User: I have a nanobody designed against Hcp, the tube protein of the Escherichia coli type VI secretion system.

Target: MGNRWQSGHENEIFTFSLANSITNTGLGSQLQGITFCKLIDKSTPLLINSINNNEQLFMEFDFYRINRFGRWEKYYYIQLRGAFLSAIHHQIIENQLDTETITVSYEFILCQHLIANTEFSYLVGTP

Starting design: QVQLVESGGGSVQAGGSLRLSCAASGYSVSDRDTAWFRQAPGKGDERVAVIYSRDGRTNYADSVKGRFTISQDNAKNTVYLQMNSLKPEDTALYYCASLSGPFAGIRAWNWGQGTQVTVSS

Co-folded model of the target and the binder:
Amino acid sequence: MGNRWQSGHENEIFTFSLANSITNTGLGSQLQGITFCKLIDKSTPLLINSINNNEQLFMEFDFYRINRFGRWEKYYYIQLRGAFLSAIHHQIIENQLDTETITVSYEFILCQHLIANTEFSYLVGTP
Amino acid sequence: QVQLVESGGGSVQAGGSLRLSCAASGYSVSDRDTAWFRQAPGKGDERVAVIYSRDGRTNYADSVKGRFTISQDNAKNTVYLQMNSLKPEDTALYYCASLSGPFAGIRAWNWGQGTQVTVSS
Repeated sequence: MGNRWQSGHENEIFTFSLANSITNTGLGSQLQGITFCKLIDKSTPLLINSINNNEQLFMEFDFYRINRFGRWEKYYYIQLRGAFLSAIHHQIIENQLDTETITVSYEFILCQHLIANTEFSYLVGTP
Repeated sequence: QVQLVESGGGSVQAGGSLRLSCAASGYSVSDRDTAWFRQAPGKGDERVAVIYSRDGRTNYADSVKGRFTISQDNAKNTVYLQMNSLKPEDTALYYCASLSGPFAGIRAWNWGQGTQVTVSS
């Protein structure tokens, strides 16, 4: 029971430290796009290919934290529909981790705080 | 180009069953995770079932666990969703999605057009 679930969450948790920069770009000021930062890895050429092909995507971002009992919990969630990766910027600086910043445009966004059970959603171009 | 075409939707009475099909082209279903999502009016998309290409494991939303089964036929390059004991709250547009890449734990999916499922009481 535990290994199957922990293995999937373990990988998402590592990526979630990169996704925290997405929440710093703010939904109110970034209704036109989201930016996230991650380590350069095997996915980087695939991301460039997605940008080059203007690939339409459905994207999900899961955010985890350690709760007061020392267990990982999913507490925040972002879902993008009609999403396109629009830019990638590499940051390769001596004595720092090699990172990249990806910009995402979207037609629909849903944000949920899963512990507080609150949410926001928006379809771009609606009144 | 990756394409996903859903079929098998329709109207059914509560307690009934439907089997949805997702025909994939442009890639092999054995190479990517596949999920079924549903969208009800006024709600965001809910991931109801996933089959992982790595090991064939499945995962389900609590709302459908025990009633829905995701499966895969590699020879037909098709993924199925068997839906049993359907309830009116299962009414939604159902679509399949193919994981286009594991971007450092961020999930990005190619998606189909969807097939409507309507459950009447």

How does it sit?

Advisor: Counting sequentially along each chain, rather than by an antibody scheme, the binder's CDR3 runs along a target strand, with Arg107 and Trp109 pairing backbone to backbone with target Glu60 and Phe58. Binder Ile106 rests against target Phe36 and Phe61. From the framework, Phe37 and Trp111 cover target Phe58, while Asp45 and Arg47 form salt bridges with target Arg81 and Glu60, respectively. Every structure here, and every gain, loss or tie, is computed rather than measured.

User: What does Arg54Gln + Gly105Leu do? Binder Arg54 has no lasting contact, and Gly105 grazes target Glu12 and Phe16.

Advisor: This mutant underperforms the starting design in silico and is dropped. It has no reliable pose to inspect. Leucine may crowd a spot suited to glycine, but either mutation could be responsible.

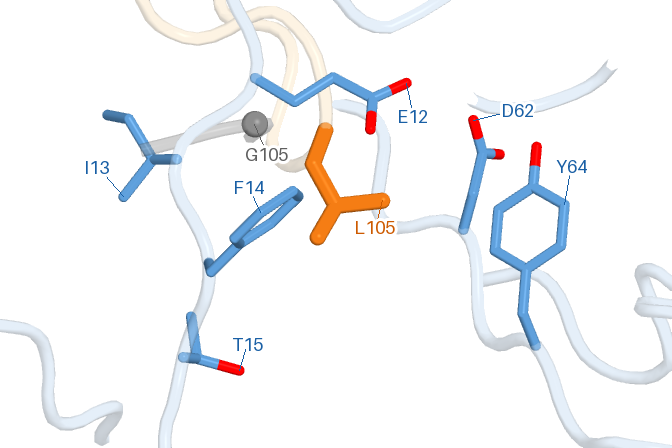
Gly105Leu near target Glu12, Phe14 and Asp62, with the old side chain gray, the new one orange and target residues blue. Throughout, dashed lines are the polar contacts of just the one model drawn; the discussion ignores those that don't recur across predictions.

User: And Arg57His + Phe103Tyr? Binder Arg57 sits near the like-charged target Arg4, and Phe103 leans on target Leu47.

Advisor: It is predicted to bind worse, so the starting design stays. Its placement is uncertain, leaving no contacts to explain the loss. Removing a possible repulsion is not enough in this pairing.

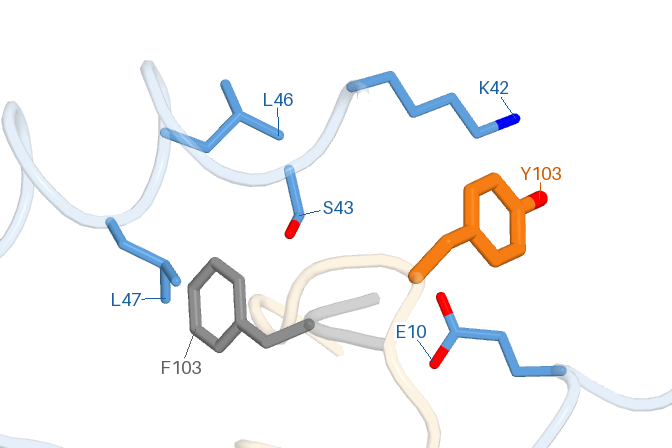
Phe103Tyr with target Ser43, Leu46 and Leu47.

User: What about Ser100Tyr + Ile106Lys? Binder Ser100 brushes target Glu55 and Leu57, and Ile106 lies against target Phe36 and Phe61.

Advisor: The pair comes out behind in the prediction and is not kept. No dependable pose emerges. A charged lysine probably suits that aromatic patch poorly, though the tyrosine may contribute.

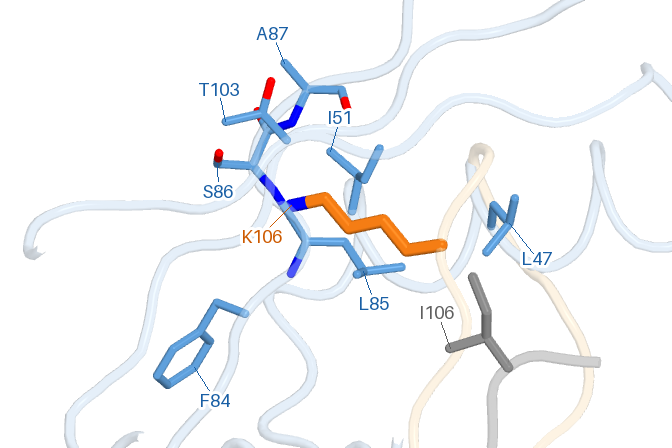
Ile106Lys, laid onto the earlier design's pose, with target Leu47, Ile51 and Phe84.

User: How does Gly101Ala fare? That CDR3 glycine makes no steady contact.

Advisor: It outperforms the start in silico and becomes the best design so far. The pose shifts, yet Ala101 has no steady contact either, so contacts don't explain the gain. Alanine restricts the backbone more than glycine and may steady the loop.

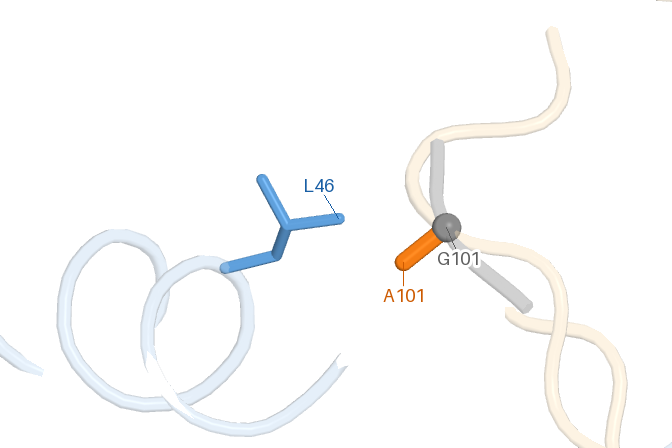
Gly101Ala with target Leu46.

User: What happens with Ser100Leu + Trp109Tyr? Binder Ser100 just reaches target Leu57. Trp109 pairs with the backbone of target Phe58, rests on that residue and hydrogen-bonds to Glu60.

Advisor: This mutant is predicted to bind far better, and both mutations carry forward. Leu100 meets Leu46 on the target's helix. Tyr109 keeps the tryptophan's interactions and also lies against target Glu60. Binder Trp111 now touches target Gln56 and Leu57 and hydrogen-bonds to the Gln56 backbone. Added hydrophobic contact and a smaller ring may seat the loop more closely, but the credit can't be divided.

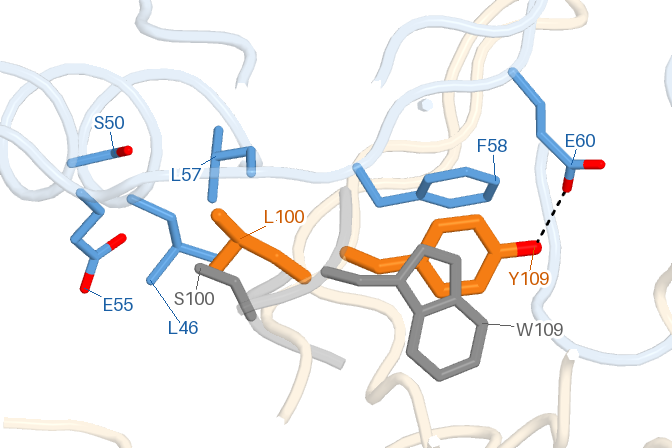
Ser100Leu + Trp109Tyr with target Leu46, Leu57, Phe58 and Glu60.

User: And Asp33Arg + Ser53Pro? In CDR1, Asp33 skims target Ser7, and in CDR2, Ser53 has no regular partner.

Advisor: The prediction is about level, so the best design so far stands. Neither new residue holds a contact, suggesting that these positions lie outside the working interface.

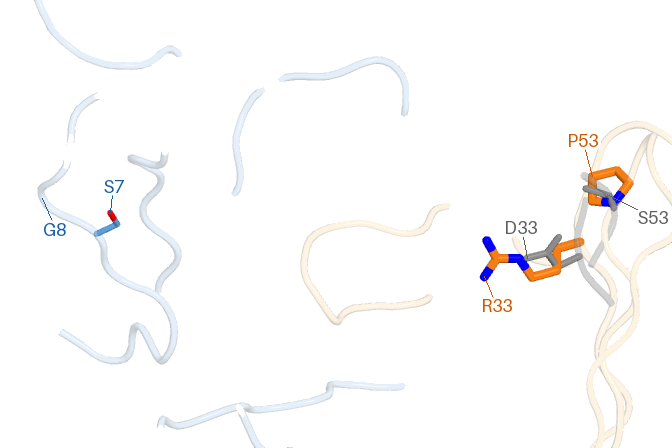
Asp33Arg + Ser53Pro with target Ser7 and Gly8.

User: What about Leu100Ile + Ala108Ile? Binder Leu100 touches target Leu46, and Ala108 touches target Met59.

Advisor: It performs much the same in silico and is not adopted. Both contacts survive, and Ile108 also reaches target Leu47, which binder Phe103 lets go. One hydrophobic contact seems to be traded for another.

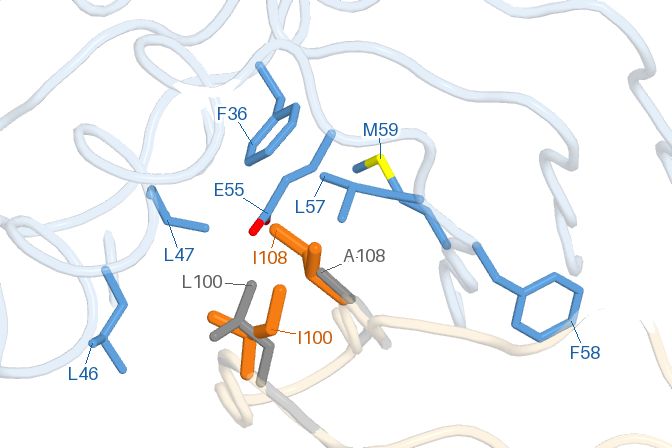
Leu100Ile + Ala108Ile with target Leu46, Leu47 and Met59.

User: What does Tyr109His do? The binder's tyrosine pairs with the backbone of target Phe58, lies against Phe58 and Glu60, and hydrogen-bonds to Glu60.

Advisor: It comes out far behind in the prediction, so tyrosine stays. The mutant has no trustworthy pose. Histidine, smaller and more polar than tyrosine or tryptophan, probably cannot both cover Phe58 and reach Glu60.

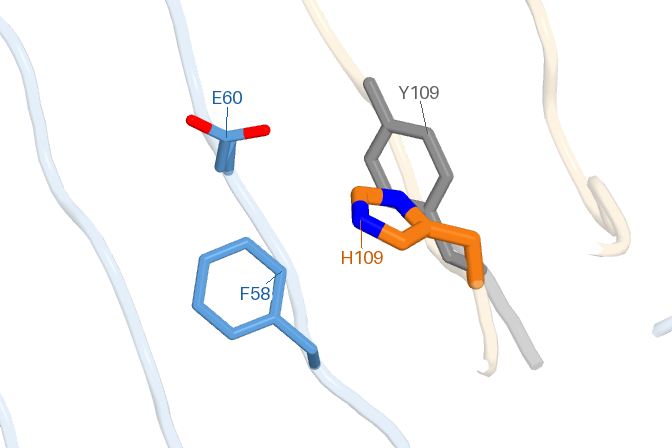
Tyr109His with target Phe58 and Glu60.

User: And Leu100Pro + Tyr109Trp? Binder Leu100 sits against target Leu46, and Tyr109 engages target Phe58 and Glu60.

Advisor: Predicted binding is far worse, and the pair is discarded. The model cannot place it with confidence. Tryptophan sat at 109 in the starting design, so proline is the likelier cause, perhaps by distorting the base of CDR3, though it is not isolated.

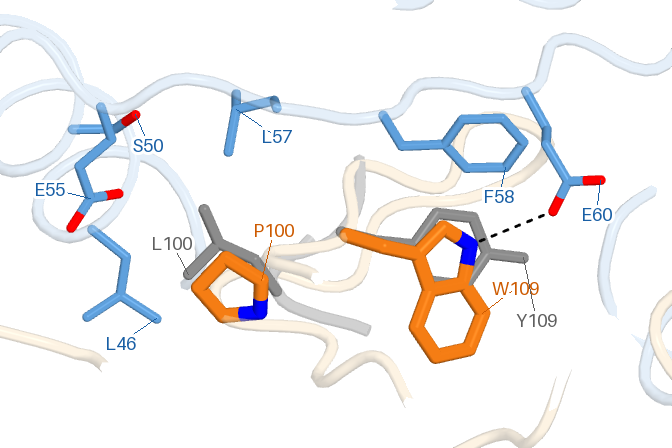
Leu100Pro + Tyr109Trp with target Leu46, Phe58 and Glu60.

User: How about Phe103Gln? The binder's ring now contacts target Phe36, Lys38 and Leu47.

Advisor: It roughly ties the best design so far in silico, and phenylalanine stays. The pose shifts, with Gln103 retaining only Lys38 while binder Leu100 picks up target Leu47. That compensation may be why the ring is dispensable.

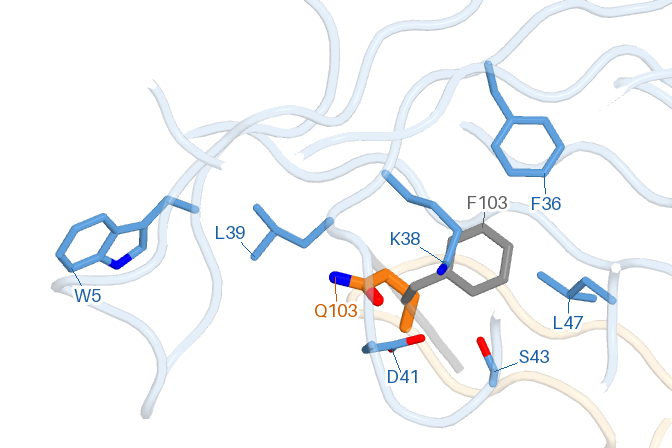
Phe103Gln with target Phe36, Lys38 and Leu47.

User: What about Phe103Trp + Gly105Trp? Binder Phe103 has those same partners, and Gly105 makes a backbone hydrogen bond with target Asp62.

Advisor: This mutant underperforms in silico and is set aside. Trp103 keeps the old contacts and adds hydrogen bonds to target Asp41 and Ser43. Trp105 keeps the backbone bond and presses on target Asp62 and Tyr64. These richer contacts don't explain the loss, though the bulky rings might strain the loop.

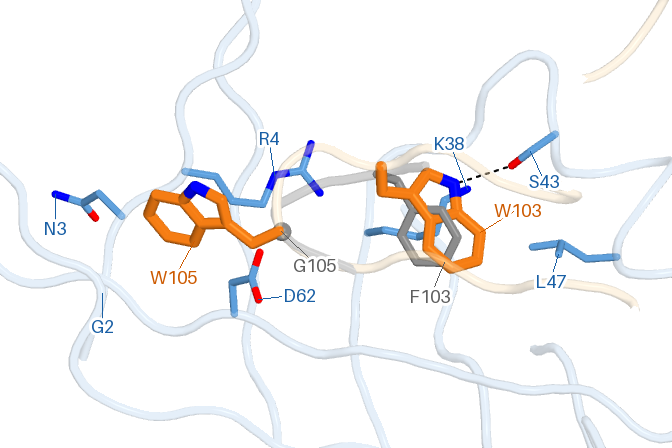
Phe103Trp + Gly105Trp with target Lys38, Ser43, Leu47 and Asp62.

User: And Gly105Phe + Asn110Phe? Binder Gly105 bonds to the backbone of target Asp62, and Asn110 hydrogen-bonds to target Glu55.

Advisor: It falls far behind in the prediction and is not kept. No pose is reliable. Phenylalanine cannot replace asparagine's side-chain hydrogen bonding, and position 105 may again be crowded, although each bulky replacement there has come with another mutation.

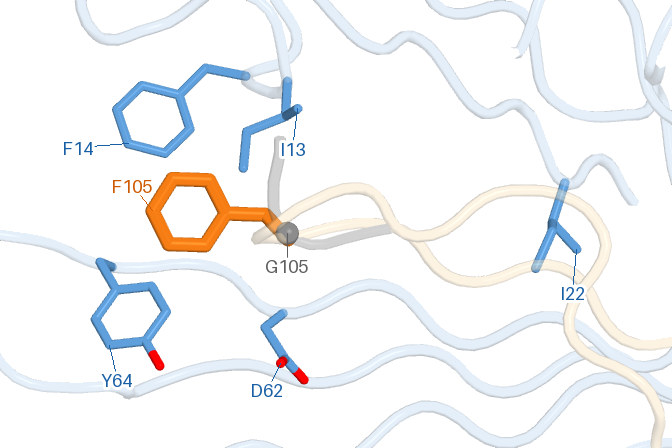
Gly105Phe with target Phe14, Asp62 and Tyr64.

User: What does Pro102Lys + Ala104Asp do? Binder Pro102 rests on target Trp5, and Ala104 grazes target Trp5 and Ile13.

Advisor: It is predicted to bind better and becomes the best design so far. Lys102 has no steady contact, and Asp104 only brushes target Thr15 and Lys38, so the contacts say little. Attraction to Lys38 or a loop freed of proline might help.

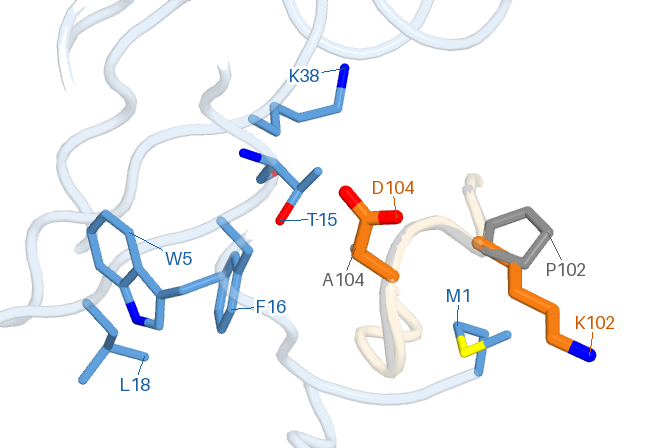
Pro102Lys + Ala104Asp with target Trp5, Thr15 and Lys38.

User: What about Arg107His + Ala108Tyr? Binder Arg107 pairs with the backbone of target Glu60 and forms salt bridges with Glu60 and Asp62, though target Lys74 is close. Ala108 touches target Met59.

Advisor: The pair underperforms by a wide margin in silico and is dropped. His107 keeps only the backbone pairing. Tyr108 adds target Phe36 and Leu47, but binder Phe103 loses Phe36, Leu100 loses target Leu57, and Asp45 loses its hydrogen bond to target Gln79. The missing salt bridges are a likely cause, perhaps compounded by tyrosine displacing its neighbors.

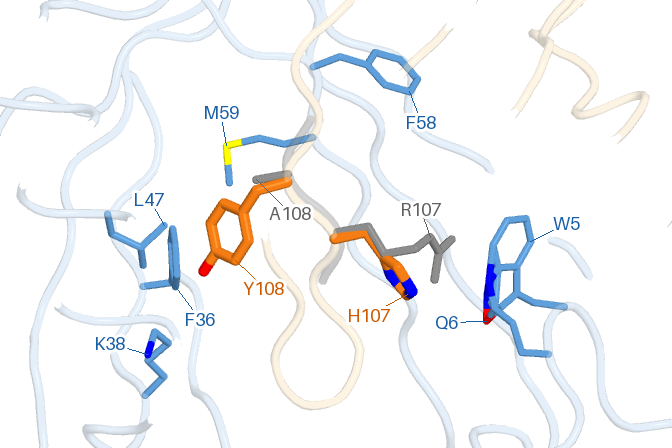
Arg107His + Ala108Tyr with target Phe36, Leu47 and Met59.

User: And Tyr52Asp + Phe103Gln? Binder Tyr52 has no lasting contact, while Phe103 lies against target Phe36, Lys38, Ser43 and Leu47.

Advisor: This mutant comes out ahead in the prediction, and both mutations are kept. Asp52 makes no steady contact. Gln103 touches target Lys38 and Leu39 and hydrogen-bonds to Asp41 and the Leu39 backbone. Binder Leu100 gains target Leu46 and Leu47, and Asp45 settles against target Gln79. The amide seems to suit this polar spot, but it made no difference alone earlier, so Asp52 or the changed residues at 102 and 104 may matter.

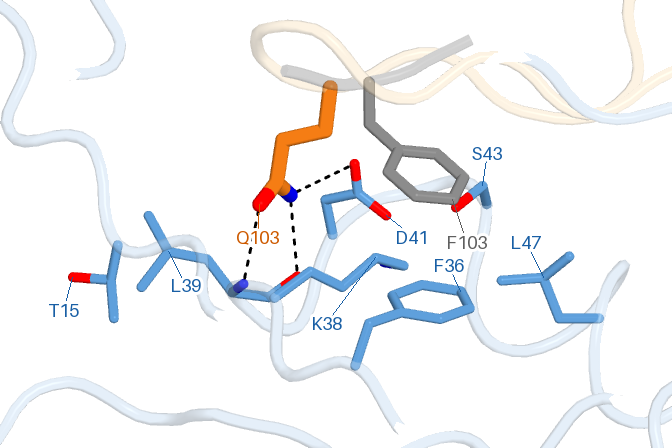
Phe103Gln with target Lys38, Leu39 and Asp41.

User: What happens with Gln103Asp + Tyr109Ile? Binder Gln103 hydrogen-bonds to target Leu39 and Asp41, and Tyr109 engages target Phe58 and Glu60.

Advisor: It is predicted to bind far worse and is not adopted. Asp103 loses the hydrogen bonds and sits near the like-charged target Asp41, while Ile109 retains only the backbone pairing. The pose shifts, drawing binder Val2 and Gly26 to target Asn53 and pulling Phe37 off target Phe58 and Glu60. Repulsion and the missing ring could both contribute.

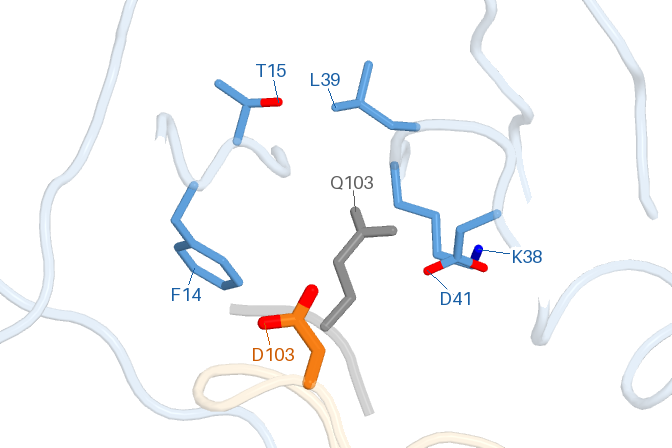
Gln103Asp with target Lys38, Leu39 and Asp41.

User: Which design is best overall?

Advisor: The one carrying Tyr52Asp + Ser100Leu + Gly101Ala + Pro102Lys + Phe103Gln + Ala104Asp + Trp109Tyr. It far outperforms the start in silico, and its interface is modelled with confidence.

Final design: QVQLVESGGGSVQAGGSLRLSCAASGYSVSDRDTAWFRQAPGKGDERVAVIDSRDGRTNYADSVKGRFTISQDNAKNTVYLQMNSLKPEDTALYYCASLLAKQDGIRAYNWGQGTQVTVSS

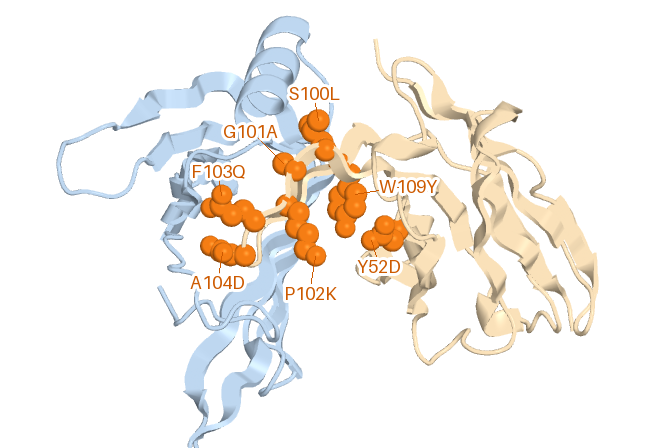
The final complex, with the target pale blue, the binder pale orange and side chains that differ from the start as orange spheres.

User: So what does this target want from a binder?

Advisor: The predictions favor a CDR3 whose backbone pairs, at binder positions 105, 107 and 109, with target Asp62, Glu60 and Phe58. They favor arginine at 107 for the acidic residues, and tyrosine at 109 to cover Phe58 and hydrogen-bond to Glu60. Binder Phe37, Asp45, Arg47 and Trp111 support this from the framework, and Asn110 bonds to target Glu55.

Hydrophobic patches suit leucine or isoleucine at 100, against target Leu46, and isoleucine at 106, against target Phe36 and Phe61. Alanine is favored at 101, which ends up touching target Leu47. Glutamine fits at 103, beside target Leu39 and Asp41, in a design that also has Asp52, Lys102 and Asp104.

The clearest thing to avoid is histidine at 109. On evidence from paired mutations, the predictions also disfavor isoleucine there, bulk at 105, proline at 100, lysine at 106, aspartate at 103 and giving up the salt bridges at 107.